The target is GTP-dependent dephospho-CoA kinase from Pyrobaculum arsenaticum: MTCYKLSRRRDLFAFPYPLTVWRDPPRSVEVVRDFVESYDIRHIYTVGDVVTRNFLEYGLAPTSVAVDEKTRRGIKVEGLGLYKRVIRVNNPPGYITEEAWAAVEEAVEGGVLIKVDGEEDMLSLAFIKLAPPRSVVAYGHYLGALVAIPVDWYRDSILRLFNYLEQCQQKA

The starting binder is an antibody Fv, its heavy (HC) and light (LC) chains each numbered sequentially: VH: EVQLLESGGDLVQPGGSLRLSCAASGFTFSSYAMSWVRQAPGKGLEWVSAISGSGGKTYYADSVKGRFTISRDNSQNTLYLQMNSLRVEDTAVYICAKDYFYHEGYFDYWGQGTLVTVSS VL: DIQMTQSPSSLSASVGDRVTITCRASQGIQSWLAWFQQKPGKAPKSLIYAASKLEFKVPTQFSGSGSGTDFTLTISSLQPEDFATYYCQQYKQYPFTFGGGTKVEIK

All structures and outcomes here are computed predictions, unverified by measurement.

Problem: Is the HC Lys57Trp/LC Lys92Asp variant predicted to bind more weakly or more strongly than the template, the best design so far?

Solution: Probably neither, so the template stays. LC Asp92 keeps a backbone hydrogen bond to target Arg42 and adds another, plus a salt bridge, to target Arg134. HC Trp57 largely loses the lysine's contact with target Glu37, so gain and loss may cancel.

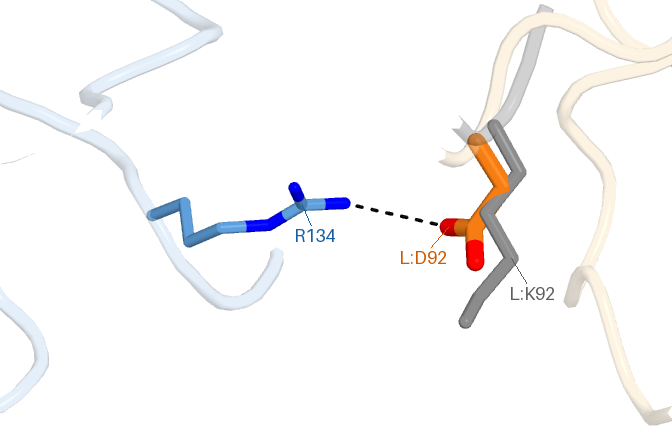
LC Lys92Asp beside target Arg134, with the old side chain gray, the new one orange and the target blue. Here and below, any dashes link polar atoms that lie close in one sampled model; the text goes by what most predictions agree on, which may be fewer bonds.

Problem: Does HC Tyr102Phe/LC Tyr91Phe leave predicted affinity intact?

Solution: No, it drops sharply, and the binder cannot be placed reliably. HC Tyr102 lies against target Arg33, Gly59 and Leu60 and hydrogen-bonds to target Glu37, whereas LC Tyr91 binds target Arg42 through its backbone. The HC hydroxyl therefore seems the costlier loss, though neither substitution is tested alone.

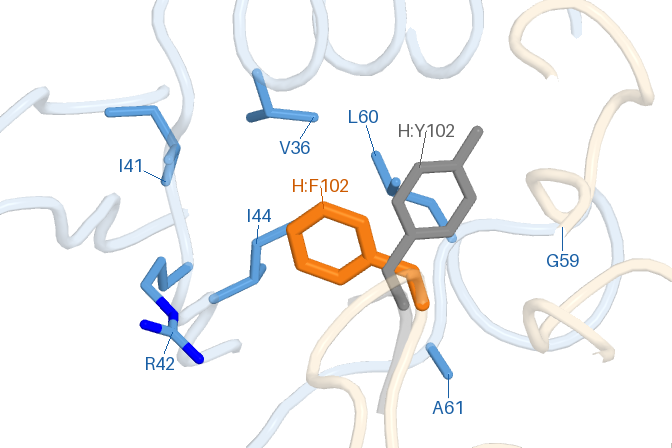
HC Tyr102Phe among target Val36, Ile41, Gly59 and Leu60.

Problem: Would HC Lys57Leu/His103Trp be expected to bind less well than the template?

Solution: Yes, far weaker binding is predicted. In the template, HC Lys57 rests against target Glu37, while HC His103 contacts and hydrogen-bonds to target Ile41 and Arg42. The variant has no dependable bound structure to show which change matters.

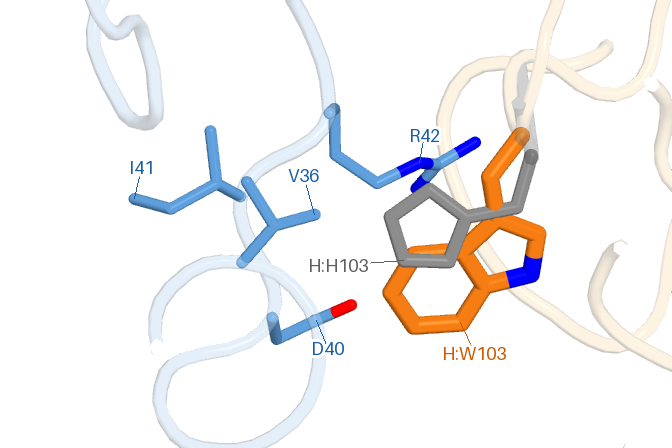
HC His103Trp near target Val36, Asp40, Ile41 and Arg42.

Problem: Could you say whether LC Lys92Glu/Gln93Asp is predicted to favor binding?

Solution: Yes, it is, and this variant becomes the template. In CDR-L3, Glu92 keeps the backbone bond to target Arg42 and adds one to target Arg134. Where LC Gln93 only grazes the target, Asp93 forms a salt bridge with that same Arg134. Acidic side chains seem to suit this basic patch despite nearby target Asp40, although the credit cannot be divided.

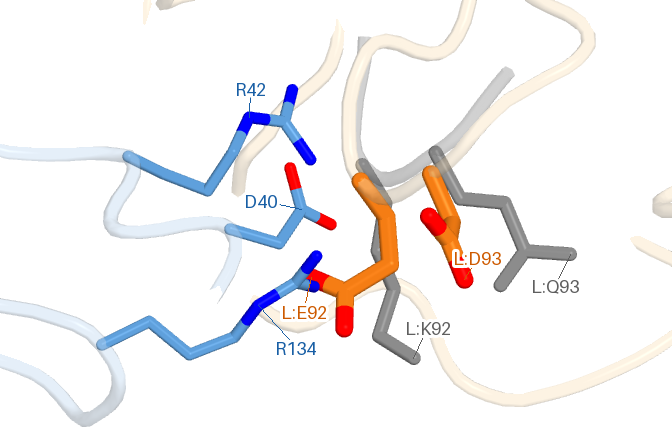
LC Lys92Glu/Gln93Asp with target Asp40, Arg42 and Arg134.

Problem: May I ask whether LC Gln30His is expected to bind less or more avidly than the template?

Solution: About equally, by prediction, and it is not kept. Gln30 in CDR-L1 only brushes target Pro133, and histidine finds no lasting contact, suggesting a peripheral position.

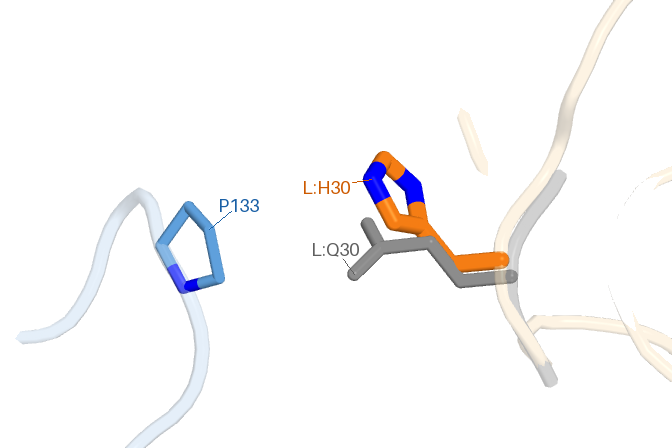
LC Gln30His near target Pro133.

Problem: Would HC Phe101Leu weaken or strengthen modelled binding?

Solution: Probably neither, and phenylalanine stays. Its ring touches target Pro62, Thr63, Tyr83, Gly110 and Gly111; leucine retains only Thr63. New contacts with target Lys84, including a salt bridge from HC Asp108, may compensate, or the ring may simply contribute little.

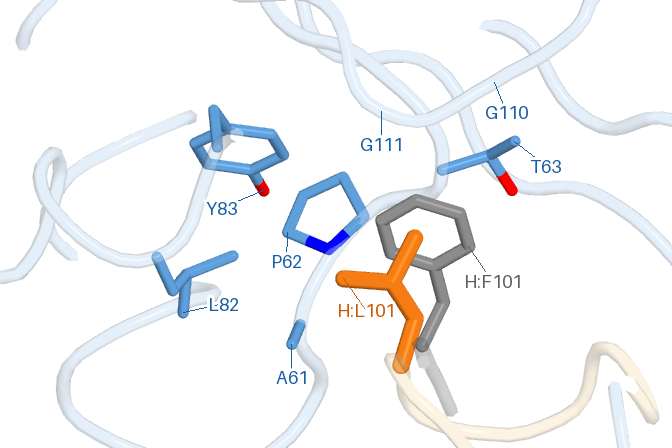
HC Phe101Leu among target Pro62, Thr63, Tyr83, Gly110 and Gly111.

Problem: Does HC Phe101Asn leave computed affinity unchanged?

Solution: No, it rises slightly, and the substitution joins the template. Like leucine, asparagine gives up most of the ring's contacts and stays against target Thr63, but it also hydrogen-bonds to that residue. A polar partner for the threonine appears more useful than bulk.

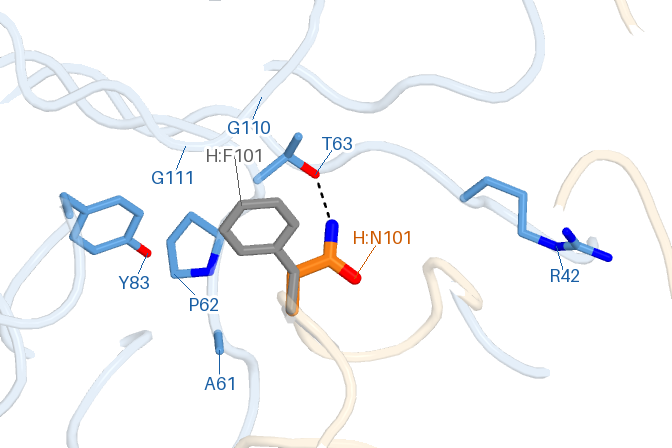
HC Phe101Asn among target Pro62, Thr63 and Tyr83.

Problem: Would weaker binding be expected from HC His103Trp alone?

Solution: No, comparable binding is predicted, and the template stands. Tryptophan trades histidine's hydrogen bond to the target Ile41 backbone for bonds to target Asp40 and Arg42. The earlier loss with HC Lys57Leu/His103Trp may thus reflect the leucine or the pairing, although the template has since changed.

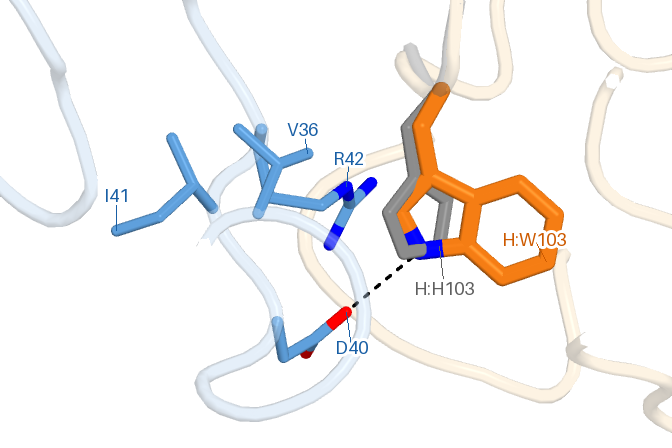
HC His103Trp beside target Asp40, Ile41 and Arg42.

Problem: Could you say whether HC Thr28Tyr/LC Glu92Tyr is a favorable change in the model?

Solution: No, it is strongly unfavorable, leaving no trustworthy complex. HC Thr28 scarcely reaches target Leu56 and Glu57, while LC Glu92 has a salt bridge to target Arg134 in this template. Lost charge or crowding by either ring could be responsible; this step cannot distinguish them.

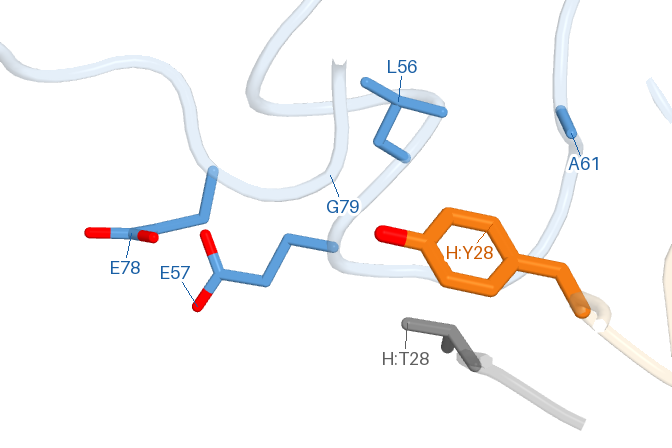
HC Thr28Tyr near target Leu56, Glu57 and Glu78.

Problem: Is HC Tyr100Ser/LC Tyr49Asn/LC Lys53Asn predicted to bind less or more avidly than the template?

Solution: Far less avidly, and its modelled placement is uncertain. Both tyrosines lie against the target loop at Gly110, and LC Lys53 forms salt bridges with Glu106 and Glu109 on the adjoining target helix. Short, neutral replacements probably lack the reach and charge to hold this surface, but their separate effects are unknown.

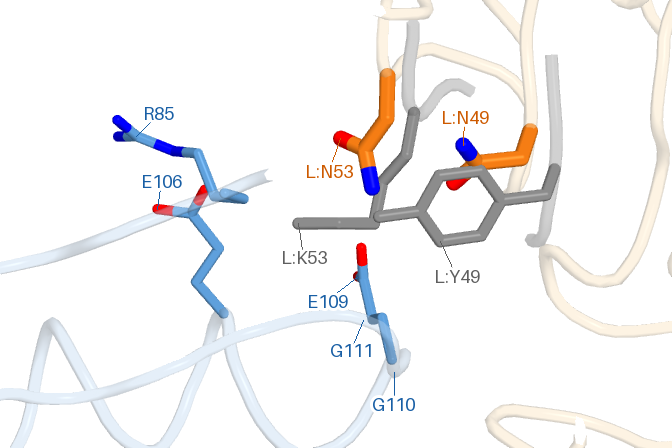
LC Tyr49Asn/Lys53Asn with target Arg85, Glu106, Glu109 and Gly110.

Problem: Would the HC His103Phe variant be expected to bind more weakly or more strongly?

Solution: Slightly more strongly, most likely, and it becomes the template. Histidine contacts target Asp40 and Arg42 and hydrogen-bonds to the target Ile41 backbone, whereas phenylalanine only skims Ile41 and Arg42. The contacts do not explain the gain.

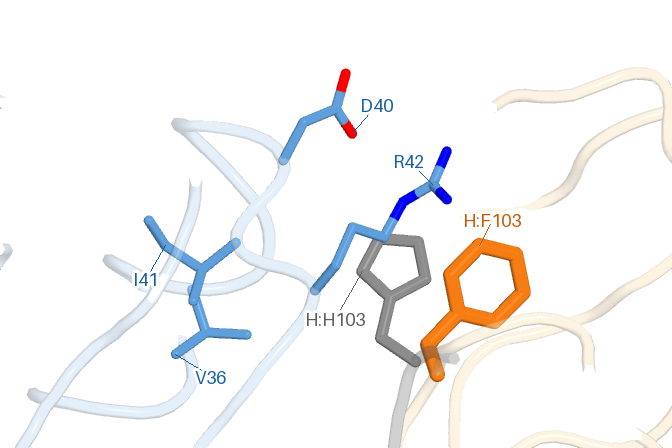
HC His103Phe near target Val36, Asp40, Ile41 and Arg42.

Problem: Does LC Trp32Met leave predicted affinity intact?

Solution: No, it drops. This CDR-L1 tryptophan spans target His43, Glu109 and Pro132, while methionine reaches only His43. A flexible, narrow chain apparently cannot cover the surface that the broad ring does.

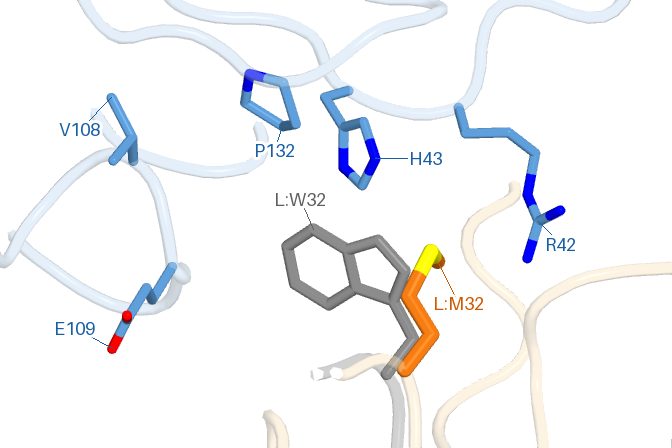
LC Trp32Met against target His43, Glu109 and Pro132.

Problem: Would HC Phe103Glu/LC Asp93Tyr be expected to bind less well than the template?

Solution: Yes, weaker binding is predicted. HC Glu103 gains a backbone hydrogen bond to target Arg42 but brings negative charge close to target Asp40. LC Tyr93 forfeits the aspartate's salt bridges to target Arg42 and Arg134. Either electrostatic change could account for the decline.

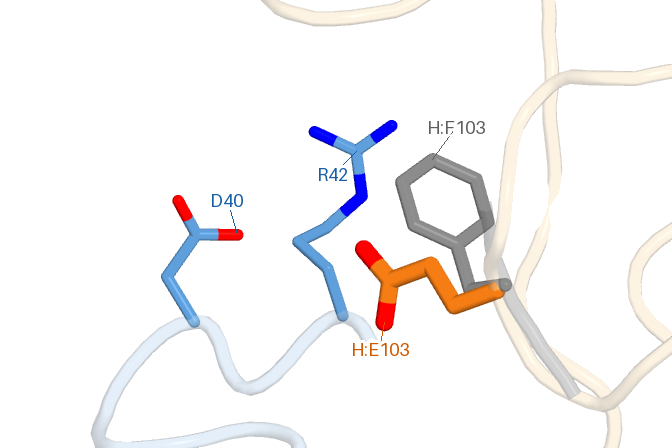
HC Phe103Glu beside target Asp40 and Arg42.

Problem: Could you say whether HC Ser31Gln/HC Tyr32Leu/LC Phe96Gln favors modelled binding?

Solution: It is predicted to be neutral and is not carried forward. HC Gln31 preserves most of serine's contacts with target Leu56, Gly59 and Ala61. HC Leu32 loses target Leu82 and hardly meets Ala61, and LC Gln96 lets go of target Arg42. A new salt bridge from HC Lys57 to target Asp40 may offset these losses.

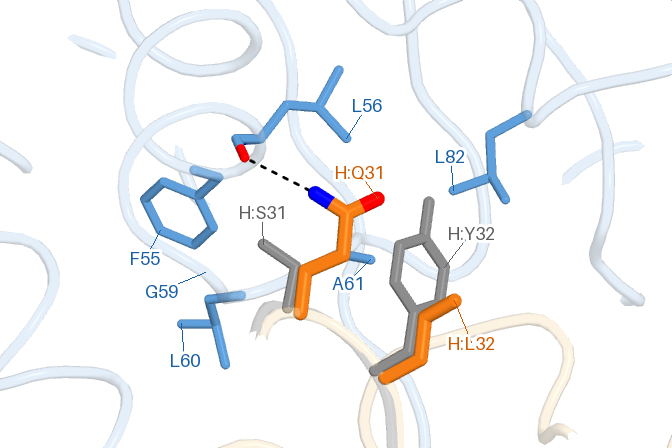
HC Ser31Gln/Tyr32Leu with target Leu56, Gly59, Ala61 and Leu82.

The best design carries HC Phe101Asn/His103Phe and LC Lys92Glu/Gln93Asp, and is predicted to bind far better than the start: VH: EVQLLESGGDLVQPGGSLRLSCAASGFTFSSYAMSWVRQAPGKGLEWVSAISGSGGKTYYADSVKGRFTISRDNSQNTLYLQMNSLRVEDTAVYICAKDYNYFEGYFDYWGQGTLVTVSS VL: DIQMTQSPSSLSASVGDRVTITCRASQGIQSWLAWFQQKPGKAPKSLIYAASKLEFKVPTQFSGSGSGTDFTLTISSLQPEDFATYYCQQYEDYPFTFGGGTKVEIK

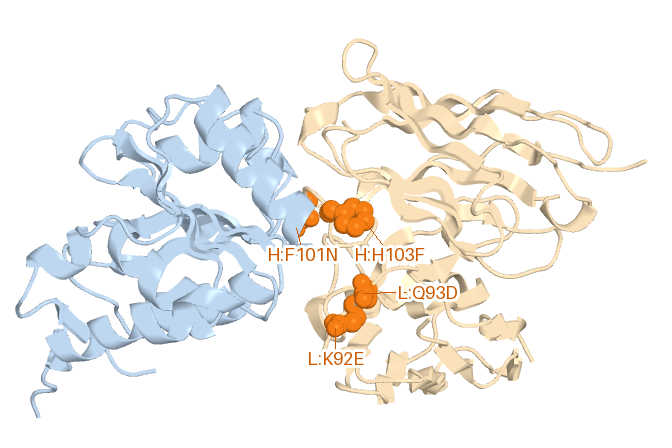
The final complex, with the target pale blue, the binder pale orange and the substituted side chains as orange spheres.

The predictions favor acidic residues at LC 92 and 93, facing target Arg42 and Arg134, and a broad aromatic ring at LC 32. They slightly prefer a small hydrogen-bonding side chain at HC 101, beside target Thr63, and phenylalanine at HC 103. On the evidence of combined substitutions only, they also favor keeping HC Tyr102 against target Glu37, HC Tyr100 and LC Tyr49 against target Gly110, and LC Lys53 by target Glu109. LC 30, LC 96, HC 31 and HC 32 appear more tolerant. The changes to avoid, by these predictions, are trimming the anchoring side chains, putting tyrosine in place of the LC acidic pair, and setting a negative charge at HC 103 next to target Asp40.